Side-chain replacements in a minibinder against YceD

The target was the large ribosomal RNA subunit accumulation protein YceD from Gammaproteobacteria.

Target sequence: MSVTLPSSVDAWREVRARRSFQGQLPLSAFKRLCEVLASPEGDVAYELDFGKDDILGISYVAVRAKVSPTLICQRSLEPFQLPVEVDTRLGLIVDEREEASLPEGYEALLLEQDGKMDLLAAIEDELLLALPLVPVNPDYELPEEITGSDEEDVPSSPEASDNPFAALRGLIK

Starting binder sequence: GKYFLVLEFYNGGRLVYRAEYELSRFEISEERAERIAEKIFREAEENGIRVTQVNVFAEDEKGRRRSFYTLRRLLEQQ

Backbone model:
């Protein structure tokens, strides 16, 4: 009995209902995210809470997610898992000018005219923004010896990429 | 529509790296763009990449730029 996250919702209806969604999805369901990962294996635990801050008058969705994706360490070139957590409150706006009115603690989510939003894509956006550009396994220490004659290239360039920001290569393409 | 968050990294006026994030539909506040740029400066510094300026802007799939968030950080000032 798996709980399926609806792919599209009327955000205003969910705010009025103060709807919460929570569950797990396979990491492989997040296509853009998987393009920058070493493996599609794993699960994303998520919680989406729609609500309204009556004092501030702000309709929002709180996006919480946890995943331990497999990344390639840019120093060792070996795979490792990095725990990633996001907890972002998205203020629902319909006009770009409203962003300046959002108080501290809110990020903007600009809705299209019909008020619909893609819940999986919203989770995926937050996870993509939370990944490091240059993943380094925290348990790895760089050997003391450093090549001194290769100043044309960065010291952490992975073999599979000439770009020190290889973790984001799939996003560029 | 799709949106792209674009990052351009400069060393003394020369573009040294460009990255794009394909995001679904959102507006990024100037404050969030600044935090992303600061995180990137730190990652670049830790990896020996000389960066003096990062431009962060949004672009839609038709090439229209919705807003420009430009953050300039000089490494010698850090």
């Amino acid at each position: 009995m798996s709980v399926t996250l609806p792919s599209s919702v009327d955000a205003w209806r969910e705010v009025r209902a103060r709807r919460s969604f929570q569950g797990q999805l396979p990491l492989s369901a997040f296509k853009r995210l998987c393009e920058v990962l070493a493996s599609p294996e794993g699960d994303v635990a998520y919680e989406l809470d729609f609500g309204k801050d009556d004092i501030l008058g702000i309709s929002y969705v709180a996006v919480r997610a946890k995943v331990s994706p497999t990344l390639i360490c840019q120093r060792s070139l070996e795979p490792f898992q990095l725990p990633v957590e996001v907890d972002t409150r998205l203020g629902l706006i319909v006009d770009e000018r409203e962003e300046a009115s959002l108080p501290e603690g809110y990020e903007a989510l600009l809705l299209e005219q019909d008020g619909k939003m893609d819940l999986l894509a919203a989770i995926e956006d937050e996870l993509l923004l939370a990944l490091p550009l240059v993943p380094v396994n925290p348990d790895y220490e760089l050997p003391e010896e450093i090549t001194g004659s290769d100043e044309e290239d960065v010291p952490s360039s992975p073999e599979a990429s000439d770009n020190p920001f290889a973790a984001l290569r799939g996003l560029i393409k | 529509g799709k949106y792209f968050l674009v990052l351009e990294f400069y060393n003394g006026g020369r573009l040294v790296y460009r990255a794009e994030y394909e995001l679904s539909r959102f507006e990024i506040s100037e404050e969030r763009a600044e935090r992303i740029a600061e995180k990137i400066f730190r990652e670049a510094e830790e990896n020996g990449i000389r960066v003096t300026q990062v431009n962060v802007f949004a672009e839609d799939e038709k090439g229209r730029r919705r807003s420009f968030y430009t953050l300039r950080r000089l490494l010698e000032q850090q």

All structures and binding outcomes were computed, and none was checked by experiment.

The first candidate, Tyr21→Arg + Glu31→Arg, ranked far better than the starting binder and became the baseline. On binder strand 2, Tyr21 had rested against target Leu133. Arg21 kept that contact and added hydrogen bonds to the target backbone at Leu128, Leu131 and Pro132. On the binder helix, Glu31 had lacked a steady partner, whereas Arg31 bonded to the target backbone at Leu102, Pro103 and Tyr106. Reversing a negative charge near this acidic stretch may have helped, but the binder also shifted, and neither replacement was isolated.

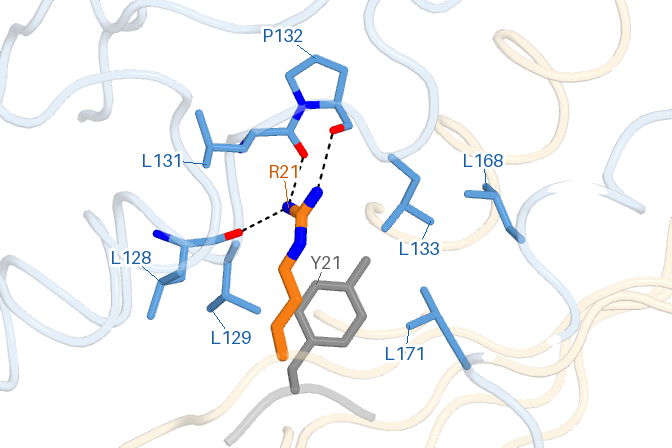
Tyr21→Arg, with the old side chain in gray, the new one in orange and target residues, including Leu128, Leu131, Pro132 and Leu133, in blue. In every panel, a dashed line is a polar contact in that particular model; the text follows the consensus of the predictions, so the two can differ.

Glu22→Leu + Tyr69→Ile was predicted to bind worse than this baseline. In strand 2, Leu22 preserved the glutamate's packing and backbone hydrogen bond with target Arg32, but no longer complemented its charge. Binder position 69 had no steady contact in either form. The binder moved, and its Glu43 lost a bond to the backbone of target Val134, which may have contributed.

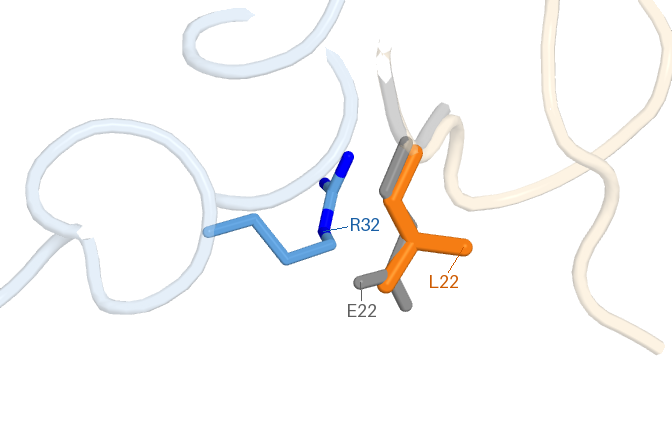
Glu22→Leu beside target Arg32.

With Arg21→Asn + Asn47→Tyr, the modelled interface deteriorated sharply. The short Asn21 lost the arginine's bonds to the target backbone and only grazed target Val36. On the helix, Tyr47 lay against target Arg75, Val134, Val136 and Leu168, where asparagine had made only slight contact. The loss of reach at position 21 probably outweighed this added packing.

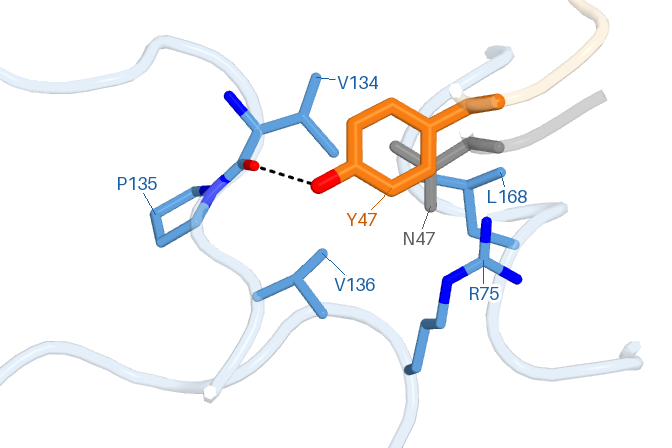
Asn47→Tyr among target Arg75, Val134, Val136 and Leu168.

Tyr17→Phe + Arg32→Glu ranked far worse. Binder Arg32, on the helix, had lain against target Glu107 and Leu129 and formed salt bridges with Glu107 and Glu126. Glu32 gave up these contacts and put a negative charge beside target Glu126, a likely source of repulsion. In strand 2, Phe17 exchanged the tyrosine's contact with target Phe165 for Leu168 and Ile172.

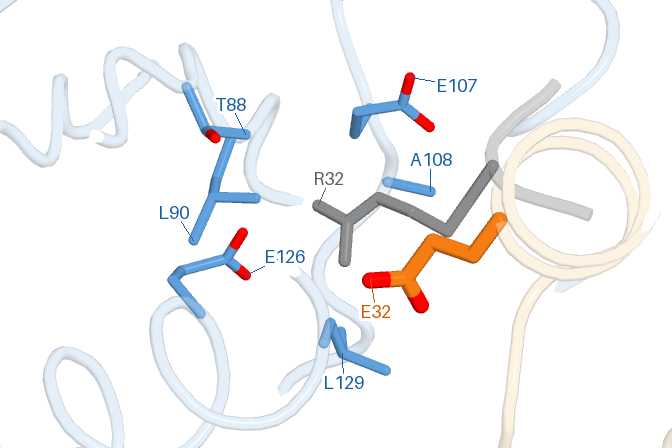
Arg32→Glu near target Glu107, Glu126 and Leu129.

Leu5→Ala + Glu46→Ser was inferior by the score. Leu5, in strand 1, had been in marginal contact with target Leu129, and the backbone of helix residue Glu46 had bonded to target Arg75. Neither new residue engaged the target steadily. The binder settled differently, perhaps because alanine filled less space, and its Glu22 traded a backbone bond to target Arg32 for a salt bridge.

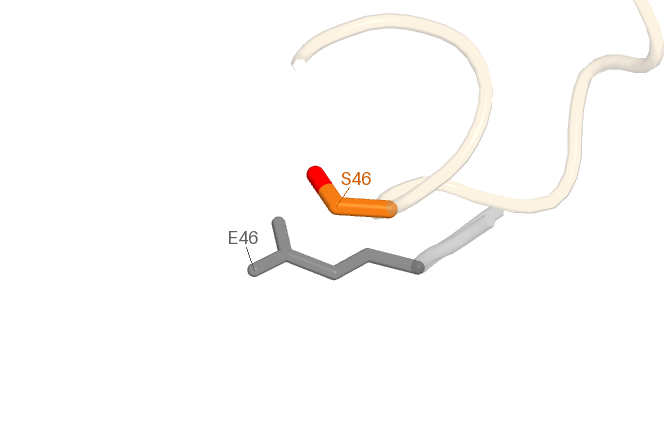
Glu46→Ser, with no target residue close enough to be drawn.

Leu23→Ile + Ser24→Arg was predicted to be strongly deleterious. In the binder loop after strand 2, Leu23 had fitted against target Asp125, Leu128 and Leu129, but the β-branched isoleucine only brushed the target. Arg24 kept the backbone bond to target Asp125 and gained a salt bridge with Asp118, yet lost the serine's side-chain bond to Asp125. The new charge pair apparently could not compensate for the poorer fit.

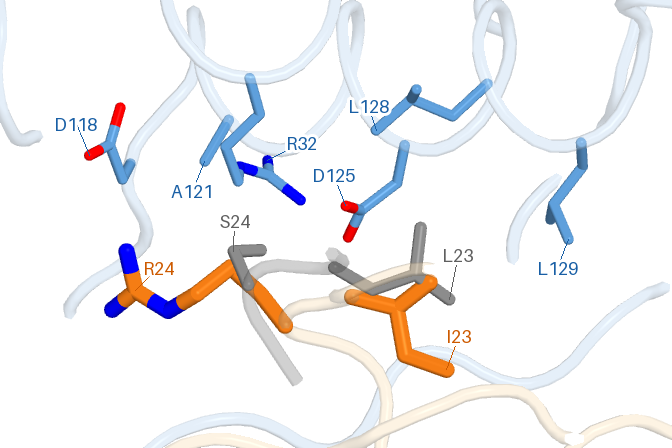
Leu23→Ile + Ser24→Arg with target Asp118, Asp125, Leu128 and Leu129.

The candidate carrying Glu43→Asp + Glu46→Asp ranked worse. Glu43 had reached from the helix to target Pro132 and bonded to the backbone of Leu133 and Val134, whereas Asp43 made no stable contact. Asp46 lost the backbone bond to target Arg75. Both replacements preserved charge while removing a methylene group, which suggested that length mattered here.

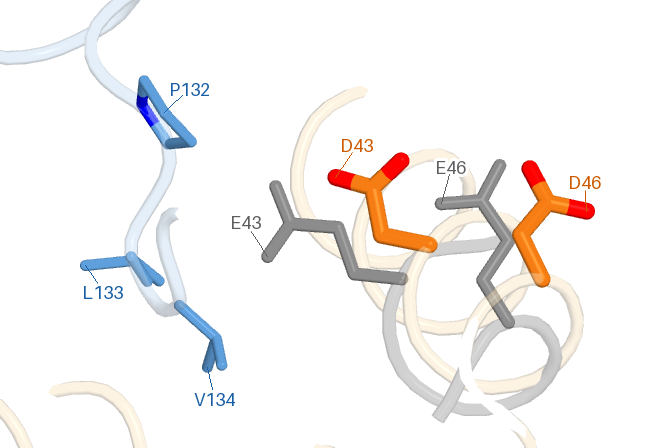
Glu43→Asp + Glu46→Asp with target Pro132, Leu133 and Val134.

Ser24→Asn + Glu46→Tyr was predicted to bind far worse. Asn24 touched target Ala121 and retained the backbone bond to Asp125, but its amide did not reproduce the bond made by the serine hydroxyl. Tyr46 lost the link to target Arg75, and binder Glu43 lost its bond to target Val134. Either site could have accounted for the decline.

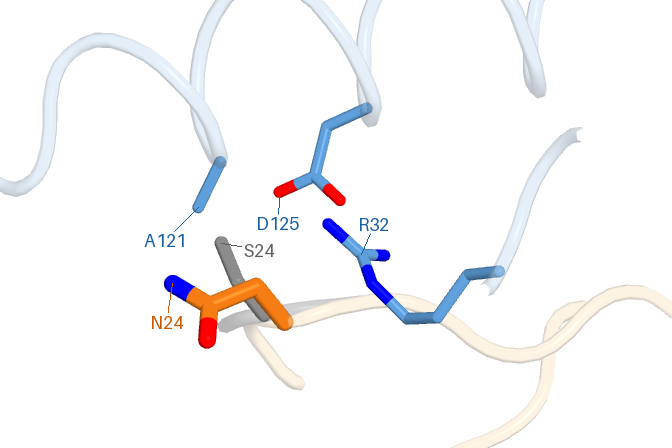
Ser24→Asn near target Arg32, Ala121 and Asp125.

After Leu7→His + Leu15→Glu, the modelled interface deteriorated. His7, in strand 1, still met target Leu133, and Glu15, in strand 2, gained a backbone bond to target Arg169. Binder Tyr17 moved from target Phe165 to Ile172. These contacts did not explain the result, although a polar histidine may have suited its hydrophobic neighbour less well.

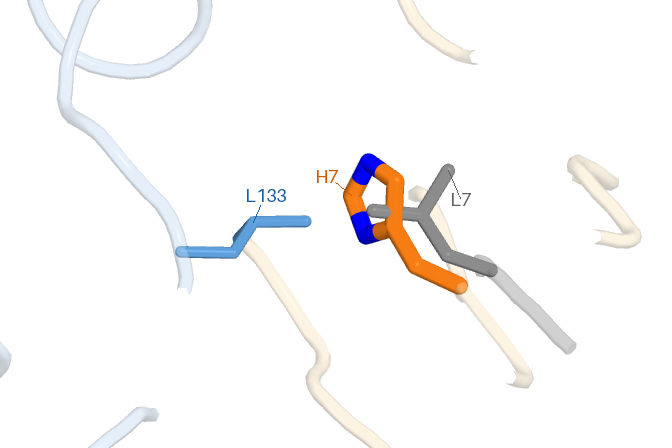
Leu7→His beside target Leu133.

Arg21→Ile + Arg31→Lys was predicted to be neutral, and the baseline kept both arginines. The binder shifted, with Ile21 lying against target Leu128 and Leu133 and Lys31 finding no steady partner. The arginines' bonds to the target backbone were therefore dispensable in this combination. The first candidate's gain may instead have come from aliphatic packing at position 21 or from reversing the charge at position 31.

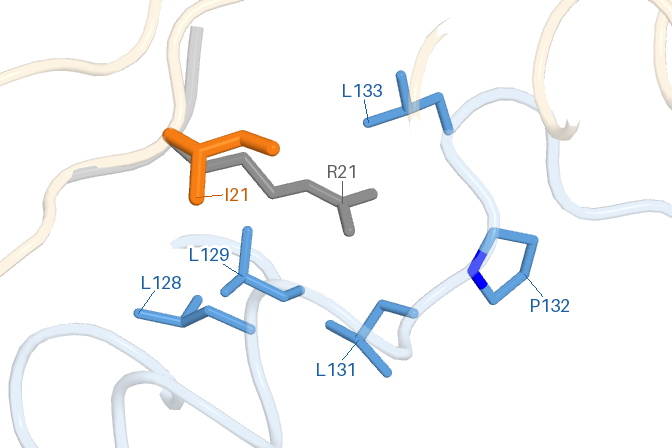
Arg21→Ile with target Leu128, Leu129, Leu131, Pro132 and Leu133.

Ala19→Val + Ile40→Ala was far superior by the score and became the baseline. In strand 2, Val19 pressed against target Leu133, which alanine had scarcely reached, while the helix largely gave up its contact with that leucine at position 40. Binder Lys39 now also met Leu133, and binder Phe9 and Tyr17 met target Val134. Moving bulk from helix to strand may have seated this target loop better, although the separate contributions were unresolved.

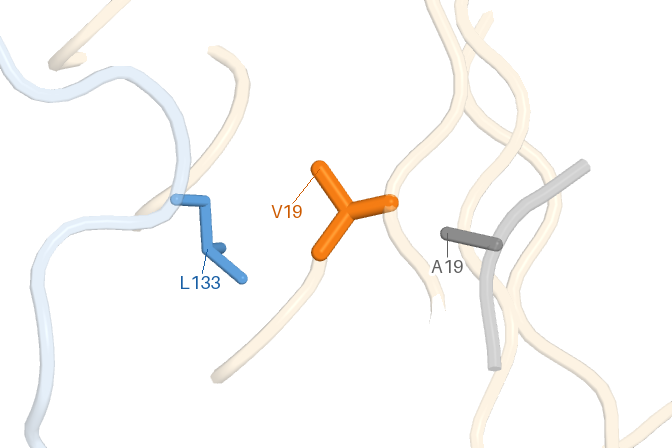
Ala19→Val beside target Leu133.

Leu7→Met + Glu30→Leu ranked about level with the new baseline and was not retained. Met7 made less contact with target Leu133 than leucine had, while binder Phe9 gained contact there. Early in the helix, Leu30 formed a backbone bond to target Glu99, which the glutamate had only skimmed. Small gains and losses seemed to cancel.

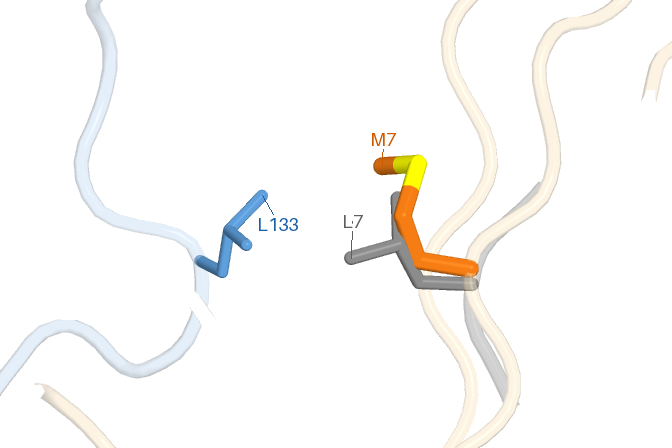
Leu7→Met next to target Leu133.

Val16→Ala + Ala40→Leu ranked far worse. Position 16, in strand 2, had little contact with the target in either form. Leu40 restored packing against target Leu133, but binder Tyr17 lost target Val134, and binder Arg21 lost its packing with target Leu128 and its bond to Leu131. A large residue at position 40 plausibly crowded the target loop, though an effect of Ala16 on the strand could not be excluded.

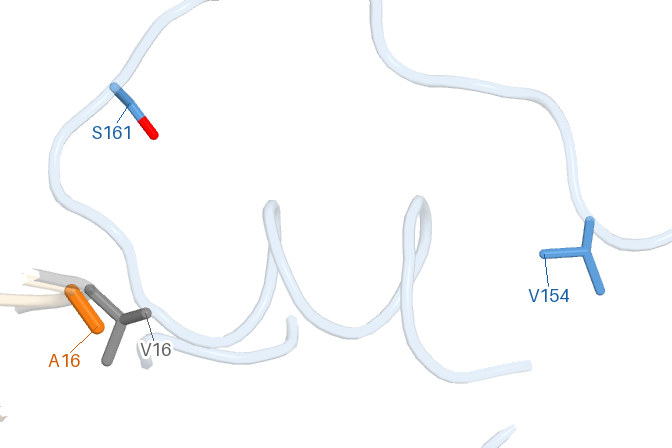
Val16→Ala with target Val154 and Ser161.

For Ser24→Trp + Glu43→Tyr, the predicted effect was strongly deleterious. Trp24 spread over target Leu109, Met117, Asp118, Ala121, Ala122 and Asp125, but lacked the serine's side-chain bond to Asp125. Tyr43 still touched target Val134 but lost the glutamate's bonds to the backbone of Leu133 and Val134. Binder Lys39 also loosened its hold on that loop. Broader contact appeared to be a poor substitute for well-placed hydrogen bonds.

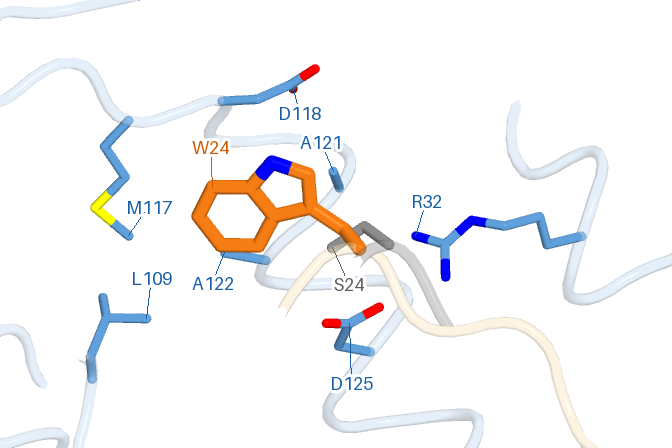
Ser24→Trp among target Leu109, Met117, Asp118, Ala121, Ala122 and Asp125.

Tyr17→Gln + Arg32→Pro was predicted to bind worse. Gln17 replaced packing against target Val134 with hydrogen bonds to Gln74 and the backbone of Leu133. Pro32 lost the salt bridges to target Glu107 and Glu126, and the binder changed position. The missing charge pairs were a likely cause, and proline, which lacks a backbone amide hydrogen, may also have disturbed the helix.

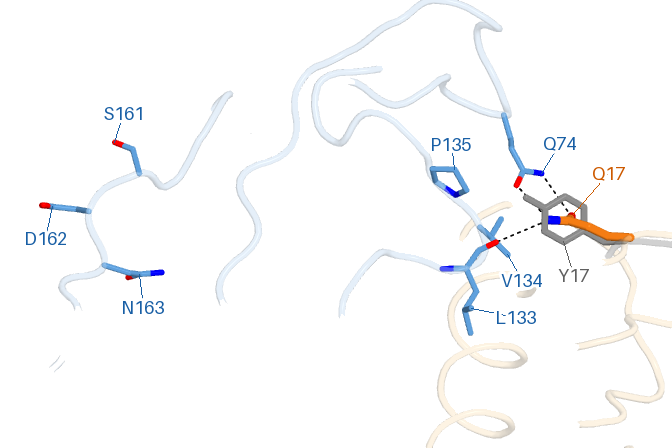
Tyr17→Gln near target Gln74, Leu133 and Val134.

With Leu7→Val + Glu27→Tyr, the modelled interface improved, and both replacements entered the baseline. In the binder loop, Glu27 had sat close to the like charge of target Glu96. Tyr27 instead lay against target Glu96 and Leu110 and hydrogen-bonded to Glu99. Val7 maintained the contact with target Leu133. Exchanging repulsion for an uncharged ring and a hydroxyl donor offered a plausible explanation, but Tyr27 was not tested alone.

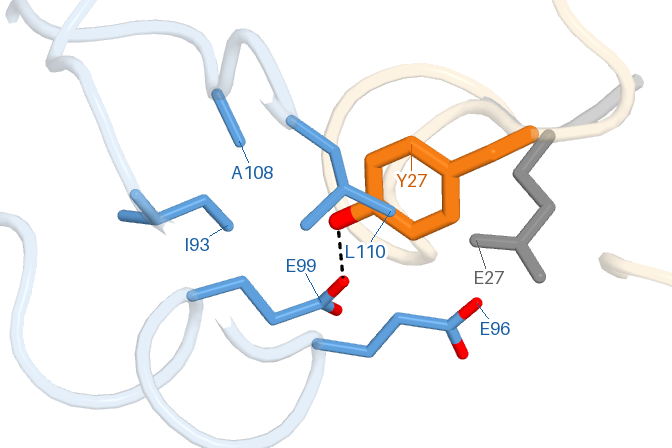
Glu27→Tyr with target Glu96, Glu99 and Leu110.

Arg14→Lys + Tyr17→Ala left the ranking essentially unchanged and was not carried forward. In strand 2, Lys14 lost only a glancing contact with target Ala167. Ala17 gave up the tyrosine's bond to the backbone of target Leu133 and its packing with Val134 and Ile172, touching Leu168 instead. This tolerance suggested that the earlier declines involving binder Tyr17 arose mainly from the accompanying replacements of binder Arg32.

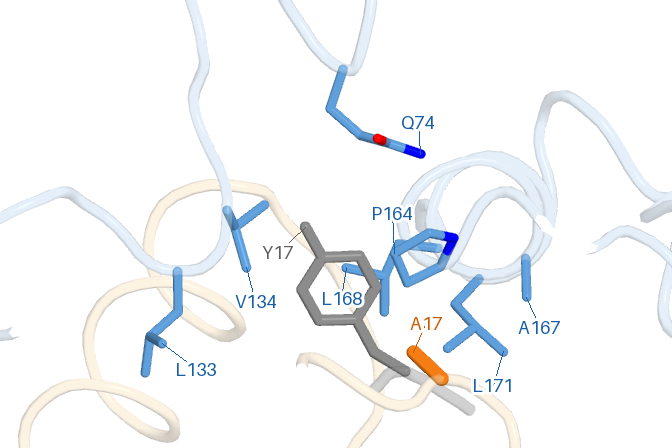
Tyr17→Ala near target Leu133, Val134 and Leu168.

Arg32→Tyr + Lys39→Phe was inferior to the baseline by the score. Tyr32 contacted target Glu107 and Leu129 and hydrogen-bonded to Glu126, but could not form salt bridges. Further along the helix, Lys39 had bonded to the target backbone at Leu129, Ala130 and Leu131, whereas Phe39 simply leaned on target Pro132. Aromatic rings seemed to suit these carboxylates and backbone carbonyls less well than positively charged donors did.

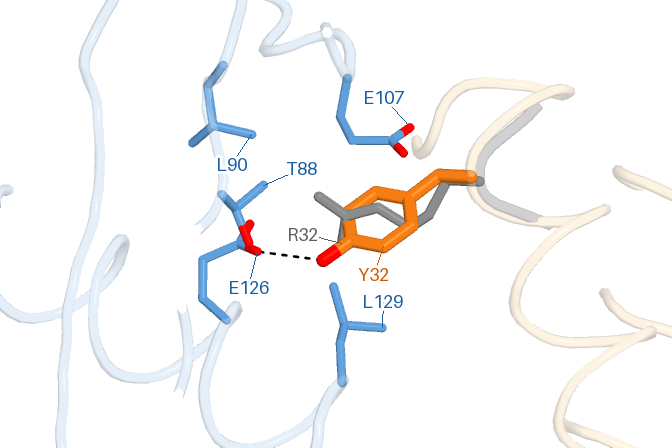
Arg32→Tyr near target Glu107, Glu126 and Leu129.

The best design overall carried Leu7→Val + Ala19→Val + Tyr21→Arg + Glu27→Tyr + Glu31→Arg + Ile40→Ala. It ranked far better than the start, and its interface was predicted with confidence.

Final binder sequence: GKYFLVVEFYNGGRLVYRVERELSRFYISERRAERIAEKAFREAEENGIRVTQVNVFAEDEKGRRRSFYTLRRLLEQQ

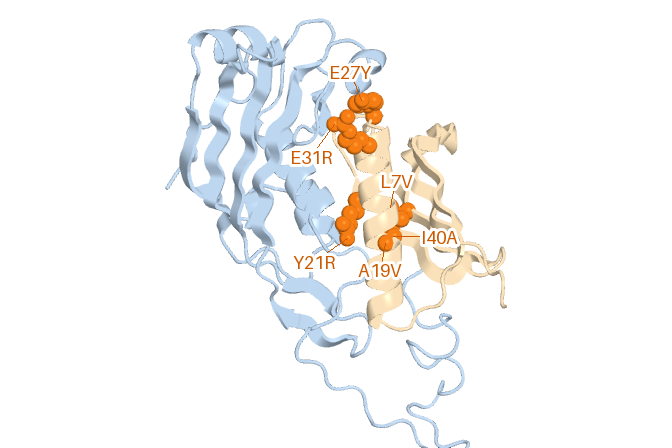
The whole final complex, with the target in pale blue, the binder in pale orange and the side chains that differ from the start as orange spheres.

Because replacements came in pairs, the preferences of single positions remained inferences. Around target Leu133, the predictions favored moderate hydrophobic side chains at binder positions 7 and 19, together with a small one at 40. The backbone of that target loop was best served by the long polar side chains of binder Lys39 and Glu43, with arginine or isoleucine at 21. At target Asp125, the favored binder residues were Leu23 and the small hydroxyl-bearing Ser24, and every candidate that replaced binder Glu46 ranked worse. The target's acidic surface favored binder Arg32 against Glu107 and Glu126, a basic residue at 31 and an uncharged tyrosine at 27, while position 17 was tolerant. The predictions argued against acidic residues at binder positions 27, 31 and 32, bulk at 24 or 40, short polar side chains at 21 or 43, and aromatic packing gained at the expense of the polar contacts at 24, 32, 39 and 43.